The target is KDJ52_23890, a UPF0102 family protein from an Anaerolineae bacterium; the sequence used may be one domain of it. The site spans strands and neighbouring helices and loops, and the binder is an antibody Fv.

Target sequence: MDSRKQTGQQGEDIAAGYFIERGFHILDRNWRCPTGELDIVMEQGDILIFVEVRTRRGQRYGTAEESITPGKQARLIELAHSYIQQVQPPHRQWRIDIAAVRLGHGSPQINHLENAIGW

Starting design: VH: QVQLVQSGGEVKKPGASVKVSCKASGYSVAYLDISWVRQAPGQGLEWMGWIAQSIGETKYAQKVQGRVSMTIDTHTSTANMELRSLRSDDTAVYYCAKVHSFRLSGRTLWYIGVWGQGTTVTVSS VL: DVVMTQSPLSLPVTLGQPASISCRSSQSLVYDNGDTYLSWFQQRPGQSPRRLIYKVSNRASGVPDRFSGSGSGTDFTLKISRVEAEDVGVYYCMQGTHSPVTFGGGTKVEIK

Co-folded model of the target and the binder:
Amino acid sequence: MDSRKQTGQQGEDIAAGYFIERGFHILDRNWRCPTGELDIVMEQGDILIFVEVRTRRGQRYGTAEESITPGKQARLIELAHSYIQQVQPPHRQWRIDIAAVRLGHGSPQINHLENAIGW
Amino acid sequence: QVQLVQSGGEVKKPGASVKVSCKASGYSVAYLDISWVRQAPGQGLEWMGWIAQSIGETKYAQKVQGRVSMTIDTHTSTANMELRSLRSDDTAVYYCAKVHSFRLSGRTLWYIGVWGQGTTVTVSS
Amino acid sequence: DVVMTQSPLSLPVTLGQPASISCRSSQSLVYDNGDTYLSWFQQRPGQSPRRLIYKVSNRASGVPDRFSGSGSGTDFTLKISRVEAEDVGVYYCMQGTHSPVTFGGGTKVEIK
Repeated sequence: MDSRKQTGQQGEDIAAGYFIERGFHILDRNWRCPTGELDIVMEQGDILIFVEVRTRRGQRYGTAEESITPGKQARLIELAHSYIQQVQPPHRQWRIDIAAVRLGHGSPQINHLENAIGW
Repeated sequence: QVQLVQSGGEVKKPGASVKVSCKASGYSVAYLDISWVRQAPGQGLEWMGWIAQSIGETKYAQKVQGRVSMTIDTHTSTANMELRSLRSDDTAVYYCAKVHSFRLSGRTLWYIGVWGQGTTVTVSS
Repeated sequence: DVVMTQSPLSLPVTLGQPASISCRSSQSLVYDNGDTYLSWFQQRPGQSPRRLIYKVSNRASGVPDRFSGSGSGTDFTLKISRVEAEDVGVYYCMQGTHSPVTFGGGTKVEIK
């Protein structure tokens, strides 16, 4: 397993634990379709939440790395729709969040950006 | 997308046991919730039970209670259903299907999503 | 358990003609949030079931618009506006409002 895949997987595991501790119910991880992958699908209350996990190791430019390009935003929206069409979840509302995970010498740092994609 | 691939068909004698496997791809096994449904020749769908690790629940239909075991192997992303003390009327196609357990309005709602291809089990002398 | 009753059990149809399948539940399928978790599945000969309709009237991805669902409470209907040869198979309703999920007995659609 190359180091980028290990770093991404570590970041996703950390983010999953962070959300479980805060009362989110994780529904799916690494959900795949032909056009890409959704990192975490979870719910809280009656809202369905798609989480894009961004992981960086030991860098001081974390806030700049939390930005998502317009092209990536469009892709995440398409993936969310694909999930909804295939799984047909019962939720009336959904959103896309970002979990920015920074790995370093100390405890991992997580910045959770709610409703970060879309409007 | 999630795909479910089941083990091959089997021929068994009455009194034997059968184990049907269902391998999932596309997400972590820690969130694998599976329902088992069978279909006897020319008959409708019969729910056998489910195992939902996400909420720590395993539930069996009364008709098979005591003869069935459902498990998930997290290392292989594989759900297994074992049916013991087979009878000729257990002859059926056995399906696994992805269940989604949603916590809406304070209660759990159950959805059946994608299905495996089916495993034919024939019980004959 | 909620009993789901389908009619008819067998439905011979002429290509290009409409078809209608009924499903009745022994209890209301309205959930606390006001939604109704009634689905329709199609099983073509030799295939596993696939979902056609969810929440009474919503078509699943890739399902042609000749399929429509309607109903409320305990009475539900699946309609095919113009039957095509590929529509041969068995159709099942399923309720997801109450635990455990339960299926109707199926309706076999055949071309006459």

All structures and binding effects here are predicted by computation, not measured in a laboratory. H: and L: mark the binder's heavy and light chains, and unprefixed residues belong to the target. Numbering runs sequentially along each chain.

At the start, CDR-H3 lies across target Leu27 and the stretch from Val87 to His91. CDR-H1 meets Ile26 and Arg29, while CDR-L1 reaches Pro90 and Arg92.

## Step 1: H:104 and L:37

Changing H:leucine 104 to proline and L:tyrosine 37 to phenylalanine gives a predicted loss. H:Leu104, in CDR-H3, rests against Asp46 and Pro90, and L:Tyr37, in CDR-L1, also touches Pro90. The edits restrict the heavy loop's backbone and remove a light-chain hydroxyl. The variant cannot be placed reliably on the target, so the cause is unresolved. The starting sequence remains the working design.

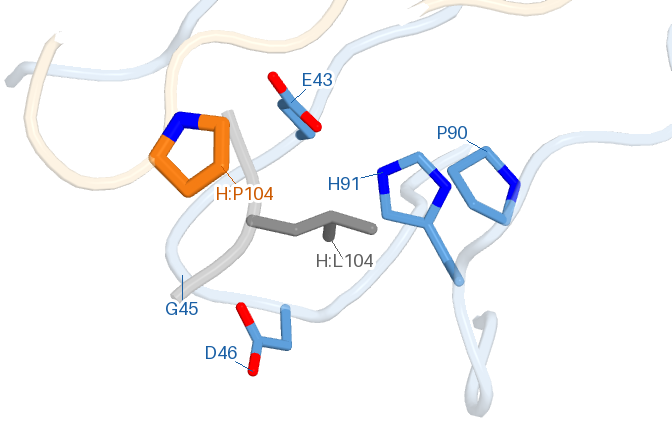
H:leucine 104 to proline, overlaid on the earlier pose near Asp46 and Pro90, with the old side chain gray, the new one orange and target residues blue. Only one of the repeated predictions is pictured each time, with dashes for its possible hydrogen bonds; a bond that most other predictions lack is treated as absent in the text.

## Step 2: H:100, H:104 and L:54

H:histidine 100 to tyrosine, H:leucine 104 to proline and L:tyrosine 54 to threonine together make the modelled interaction much stronger. In CDR-H3, H:Tyr100 keeps the histidine's contact with Val87. H:Pro104 still sits against Asp46 and Pro90 and adds a backbone-to-backbone hydrogen bond with Asp46, perhaps because proline holds the loop in a suitable shape.

In the framework, the smaller L:Thr54 hydrogen bonds to Gln88 where tyrosine only packed. Gln88 also gains a bond from the L:Arg59 backbone, while losing its bond with L:Arg51 and its contact with H:Tyr111. The same proline is part of the loss in step 1, and no edit can take sole credit. All three carry forward.

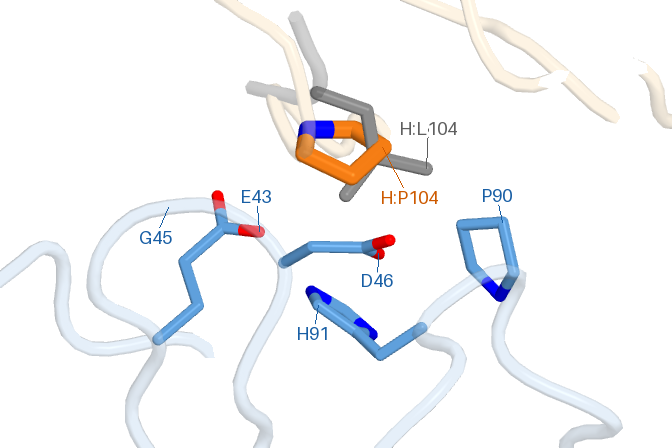
H:leucine 104 to proline, with target Gly45, Asp46 and Pro90.

## Step 3: L:33 and L:35

With L:asparagine 33 to methionine and L:aspartate 35 to asparagine, the variant scores far below the working design. Both original CDR-L1 residues hold Arg92, L:Asn33 through its backbone and L:Asp35 through a salt bridge. Removing the negative charge opposite the arginine is a plausible cause, although no dependable pose confirms it and the methionine may contribute. Neither edit is kept.

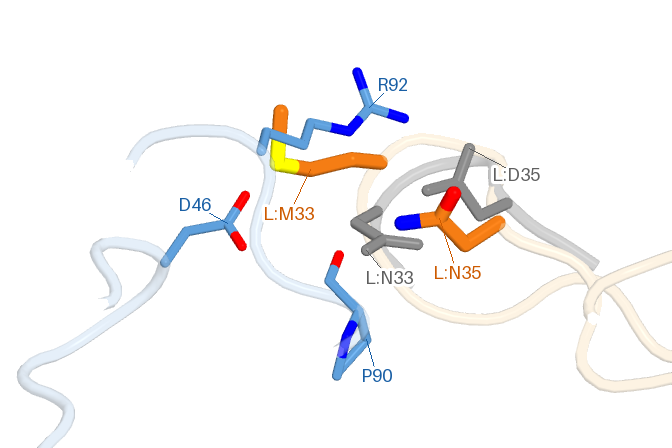
L:asparagine 33 to methionine and L:aspartate 35 to asparagine, overlaid on the earlier pose near Arg92.

## Step 4: H:111, L:34 and L:37

H:tyrosine 111 to glycine, L:glycine 34 to proline and L:tyrosine 37 to serine bring a large predicted loss. In the working design, H:Tyr111 lies against Val87 and bonds to its backbone, L:Tyr37 covers Pro90, and L:Gly34 grazes Arg92. The new arrangement is uncertain. Removing the rings probably costs packing, and proline may distort CDR-L1. The edits are dropped.

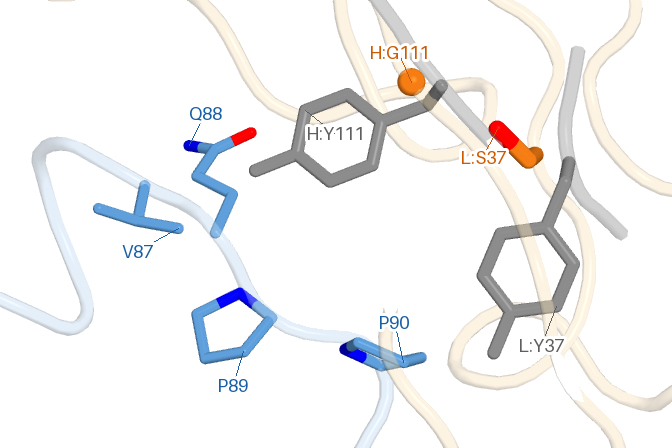
H:tyrosine 111 to glycine and L:tyrosine 37 to serine, overlaid on the earlier pose beside Val87 through Pro90.

## Step 5: H:102

Editing H:phenylalanine 102 to isoleucine makes the modelled interaction much weaker. This CDR-H3 ring nestles among Leu27, Pro89, Pro90 and His91, bridging a strand and a loop. Isoleucine is also hydrophobic but yields no reliable placement, suggesting that the ring's reach and flat shape matter. Phenylalanine stays.

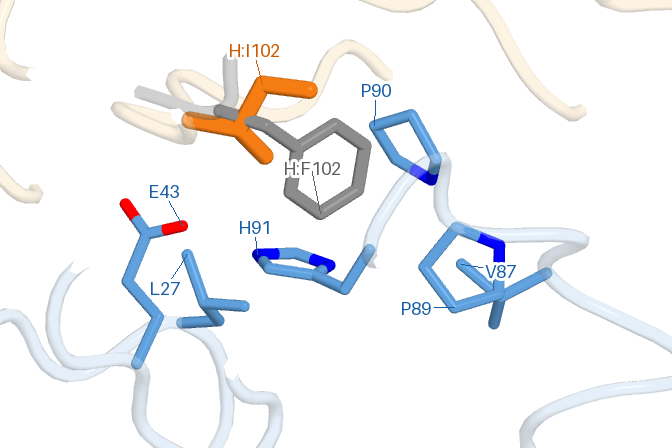
H:phenylalanine 102 to isoleucine, among Leu27, Pro89, Pro90 and His91.

## Step 6: H:32

H:leucine 32 to isoleucine produces a predicted gain. The CDR-H1 leucine has no consistent target contact, whereas isoleucine meets Asp28. H:Tyr100 also gains a hydrogen bond to Asp28, while H:Tyr31 loses contact with Arg29. Branching closer to the backbone may adjust the local fit so that the H:Tyr100 hydroxyl reaches the aspartate. H:Ile32 joins the working design.

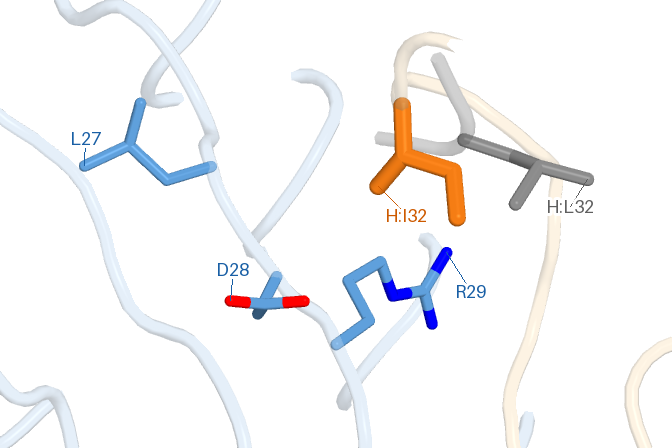
H:leucine 32 to isoleucine near Leu27, Asp28 and Arg29, with the old binder overlaid on the new pose.

## Step 7: H:100, H:109 and L:33

The combination of H:tyrosine 100 to isoleucine, H:leucine 109 to isoleucine and L:asparagine 33 to serine scores far below the working design. Beforehand, H:Tyr100 touches Leu27, Asp28 and Val87, H:Leu109 leans on Pro90, and the L:Asn33 backbone bonds to Arg92. Isoleucine cannot supply the tyrosine's hydrogen bond to Asp28, which may matter, but the variant's contacts are unresolved and the edits cannot be separated. None is retained.

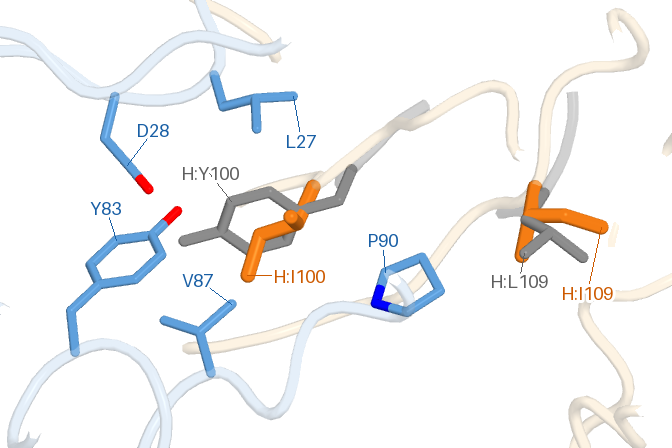
H:tyrosine 100 and H:leucine 109, each to isoleucine, overlaid on the earlier pose near Asp28, Val87 and Pro90.

## Step 8: H:103

For H:arginine 103 to tyrosine, the predicted loss is large. The backbone hydrogen bond from this CDR-H3 position to Glu43 survives, and the ring adds packing against His25 and Glu43, so the contacts do not explain the result. One possibility is that arginine's positive charge suits the nearby glutamate. Arginine stays.

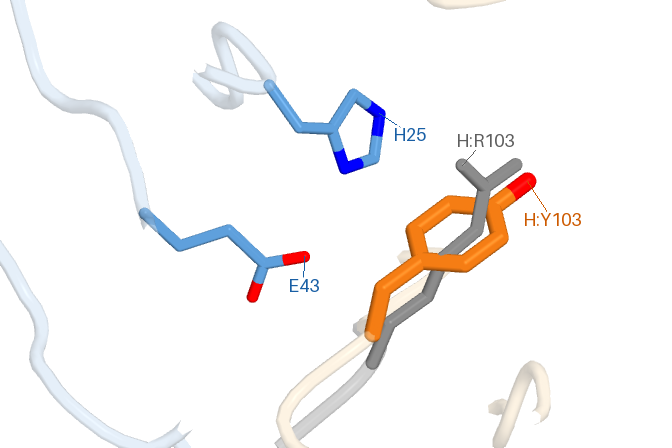
H:arginine 103 to tyrosine, beside His25 and Glu43.

## Step 9: H:32 and H:103

After H:isoleucine 32 to methionine and H:arginine 103 to phenylalanine, the modelled interaction gets much weaker. The original residues contact Asp28 and Glu43 respectively; their replacements cannot be located with confidence. A neutral ring again replaces the charge near Glu43, echoing step 8, though flexible methionine may also disturb the fit at Asp28. Both edits are discarded.

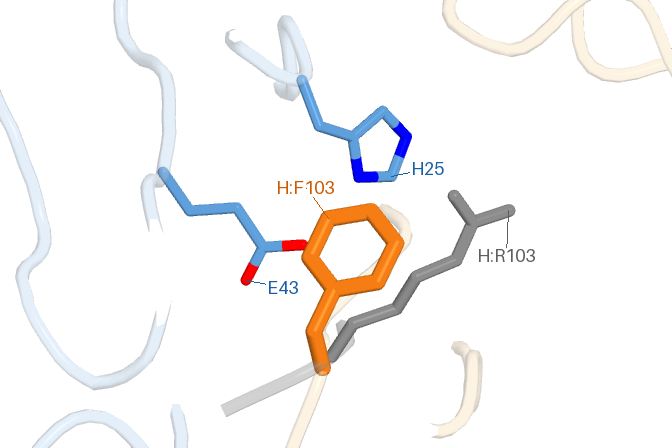
H:arginine 103 to phenylalanine, overlaid on the earlier pose beside His25 and Glu43.

## Step 10: H:28

H:serine 28 to glycine scores below the working design. The CDR-H1 serine sits against Arg29, while glycine only brushes the target's Trp31 and Arg32. Losing the side chain probably sacrifices a small contact and loosens the loop. Serine is retained.

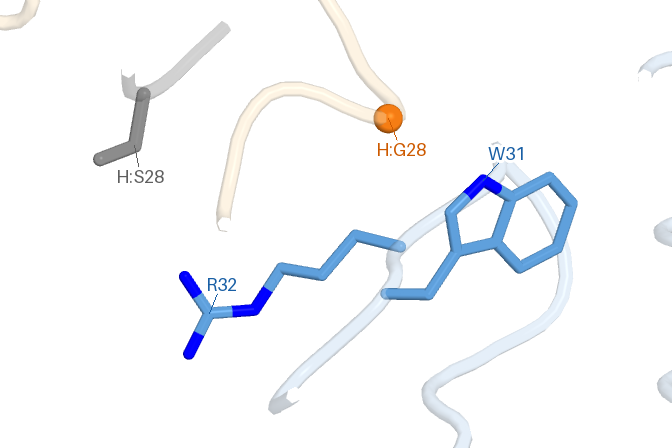
H:serine 28 to glycine near target Trp31 and Arg32, with the old binder overlaid on the new pose.

## Step 11: H:31 and H:111

Pairing H:tyrosine 31 to tryptophan with H:tyrosine 111 to glutamine gives a predicted gain. H:Tyr31 by now lies against the helix residues Ala16 and Ile20. Tryptophan keeps these and extends to Ile26 and Arg29. H:Gln111 preserves the hydrogen bond to the Val87 backbone but gives up the packing there. Broader coverage of a largely hydrophobic patch may explain the gain, although neither edit is isolated. Both enter the working design.

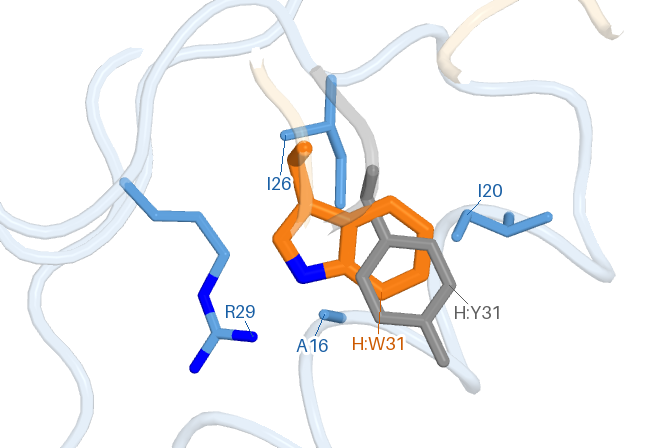
H:tyrosine 31 to tryptophan, with Ala16, Ile20, Ile26 and Arg29.

## Step 12: H:31, L:35 and L:99

H:tryptophan 31 to tyrosine, L:aspartate 35 to glutamate and L:serine 99 to alanine weaken the modelled interaction sharply. Of the patch that tryptophan covers, H:Tyr31 only skims Ile26. L:Glu35 keeps the Arg92 salt bridge, and L:99, in CDR-L3, makes no persistent contact in either form.

Elsewhere, H:Tyr100 loses its bond and packing with Asp28, and the H:Gln111 bond moves from the backbone of Val87 to that of Gln88. The lost heavy-chain contacts are a likely explanation, but any of the edits could contribute. The working design is unchanged.

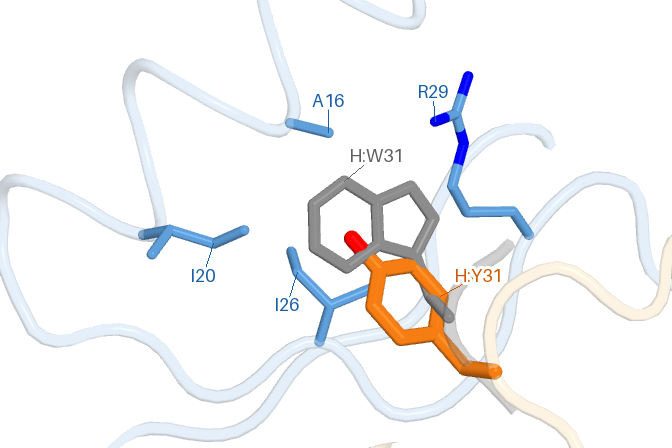
H:tryptophan 31 to tyrosine, with Ala16, Ile20, Ile26 and Arg29.

## Step 13: H:102

Changing H:phenylalanine 102 to glutamine causes a large predicted loss. The ring between Leu27 and the Pro89 to His91 loop gives way to a flexible polar side chain, and no trustworthy pose emerges. Together with step 5, this suggests a preference for a broad, nonpolar ring. The edit is dropped.

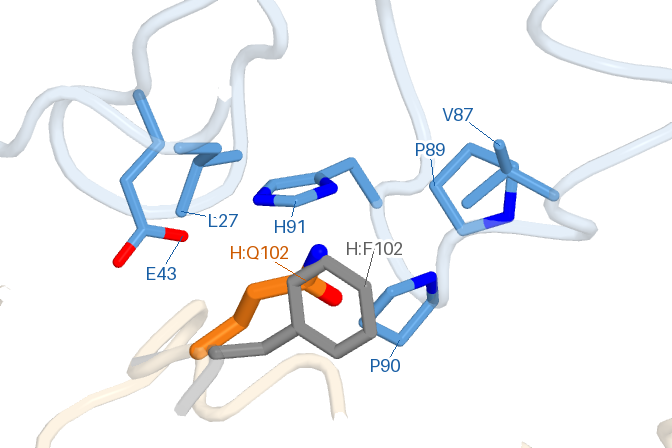
H:phenylalanine 102 to glutamine, among Leu27, Pro89, Pro90 and His91.

## Step 14: H:101

The variant carrying H:serine 101 to histidine scores far below the working design. The CDR-H3 serine makes only glancing contact with His25 and Glu43. Histidine packs against His25 and hydrogen bonds to it, but H:Tyr100 loses its hold on Asp28, and H:Gln111 gains a bond to the Gln88 backbone. The extra bulk may shift the loop, trading a valuable contact for a lesser one. Serine stays.

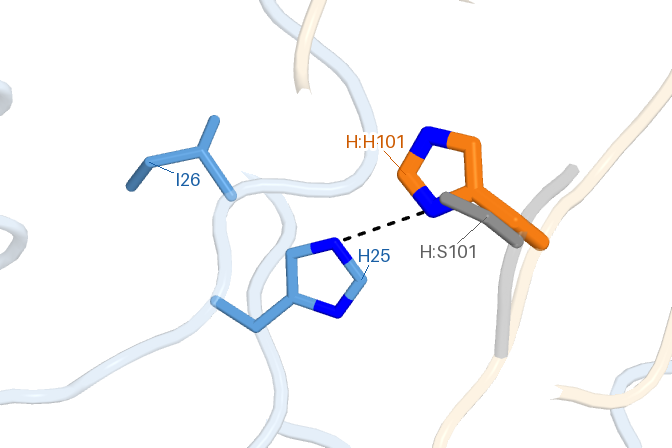
H:serine 101 to histidine, beside His25 and Ile26.

## The final design

The best design is the one from step 11, which scores far above the start and has a confidently predicted interface. It carries H:Trp31, H:Ile32, H:Tyr100, H:Pro104, H:Gln111 and L:Thr54.

Final sequence: VH: QVQLVQSGGEVKKPGASVKVSCKASGYSVAWIDISWVRQAPGQGLEWMGWIAQSIGETKYAQKVQGRVSMTIDTHTSTANMELRSLRSDDTAVYYCAKVYSFRPSGRTLWQIGVWGQGTTVTVSS VL: DVVMTQSPLSLPVTLGQPASISCRSSQSLVYDNGDTYLSWFQQRPGQSPRRLITKVSNRASGVPDRFSGSGSGTDFTLKISRVEAEDVGVYYCMQGTHSPVTFGGGTKVEIK

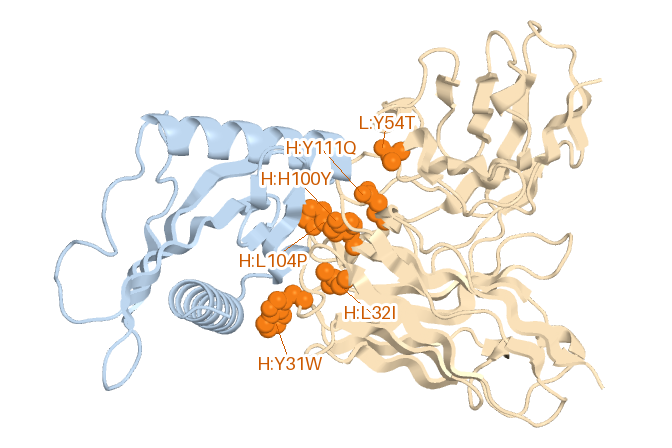
The whole final complex, with the target pale blue, the binder pale orange and side chains that differ from the start as orange spheres.

## What this target wants

The predictions favor aromatic side chains on the target's hydrophobic patches: H:Phe102 between Leu27 and the Pro89 to His91 loop, and H:Trp31 across Ala16, Ile20 and Ile26. At Asp28, they favor the branched H:Ile32 alongside a hydrogen bond from H:Tyr100. Single edits support the choices at H:32 and H:102, while those at H:31 and H:100 rest on combined edits.

Around this core, the favored design surrounds Pro90 with H:Pro104, H:Leu109 and L:Tyr37. It offers hydrogen bonds to Asp46 from the H:Pro104 backbone, to the Val87 backbone from H:Gln111, and to Gln88 from L:Thr54. Its charges complement the target, with H:Arg103 near Glu43 and an acidic L:35 facing Arg92.

The predictions argue against isoleucine or glutamine at H:102, neutral rings at H:103, glycine at H:28 and the bulk of histidine at H:101. An added contact can accompany weaker predicted binding, so it needs weighing against the charge or neighbouring bond that is lost.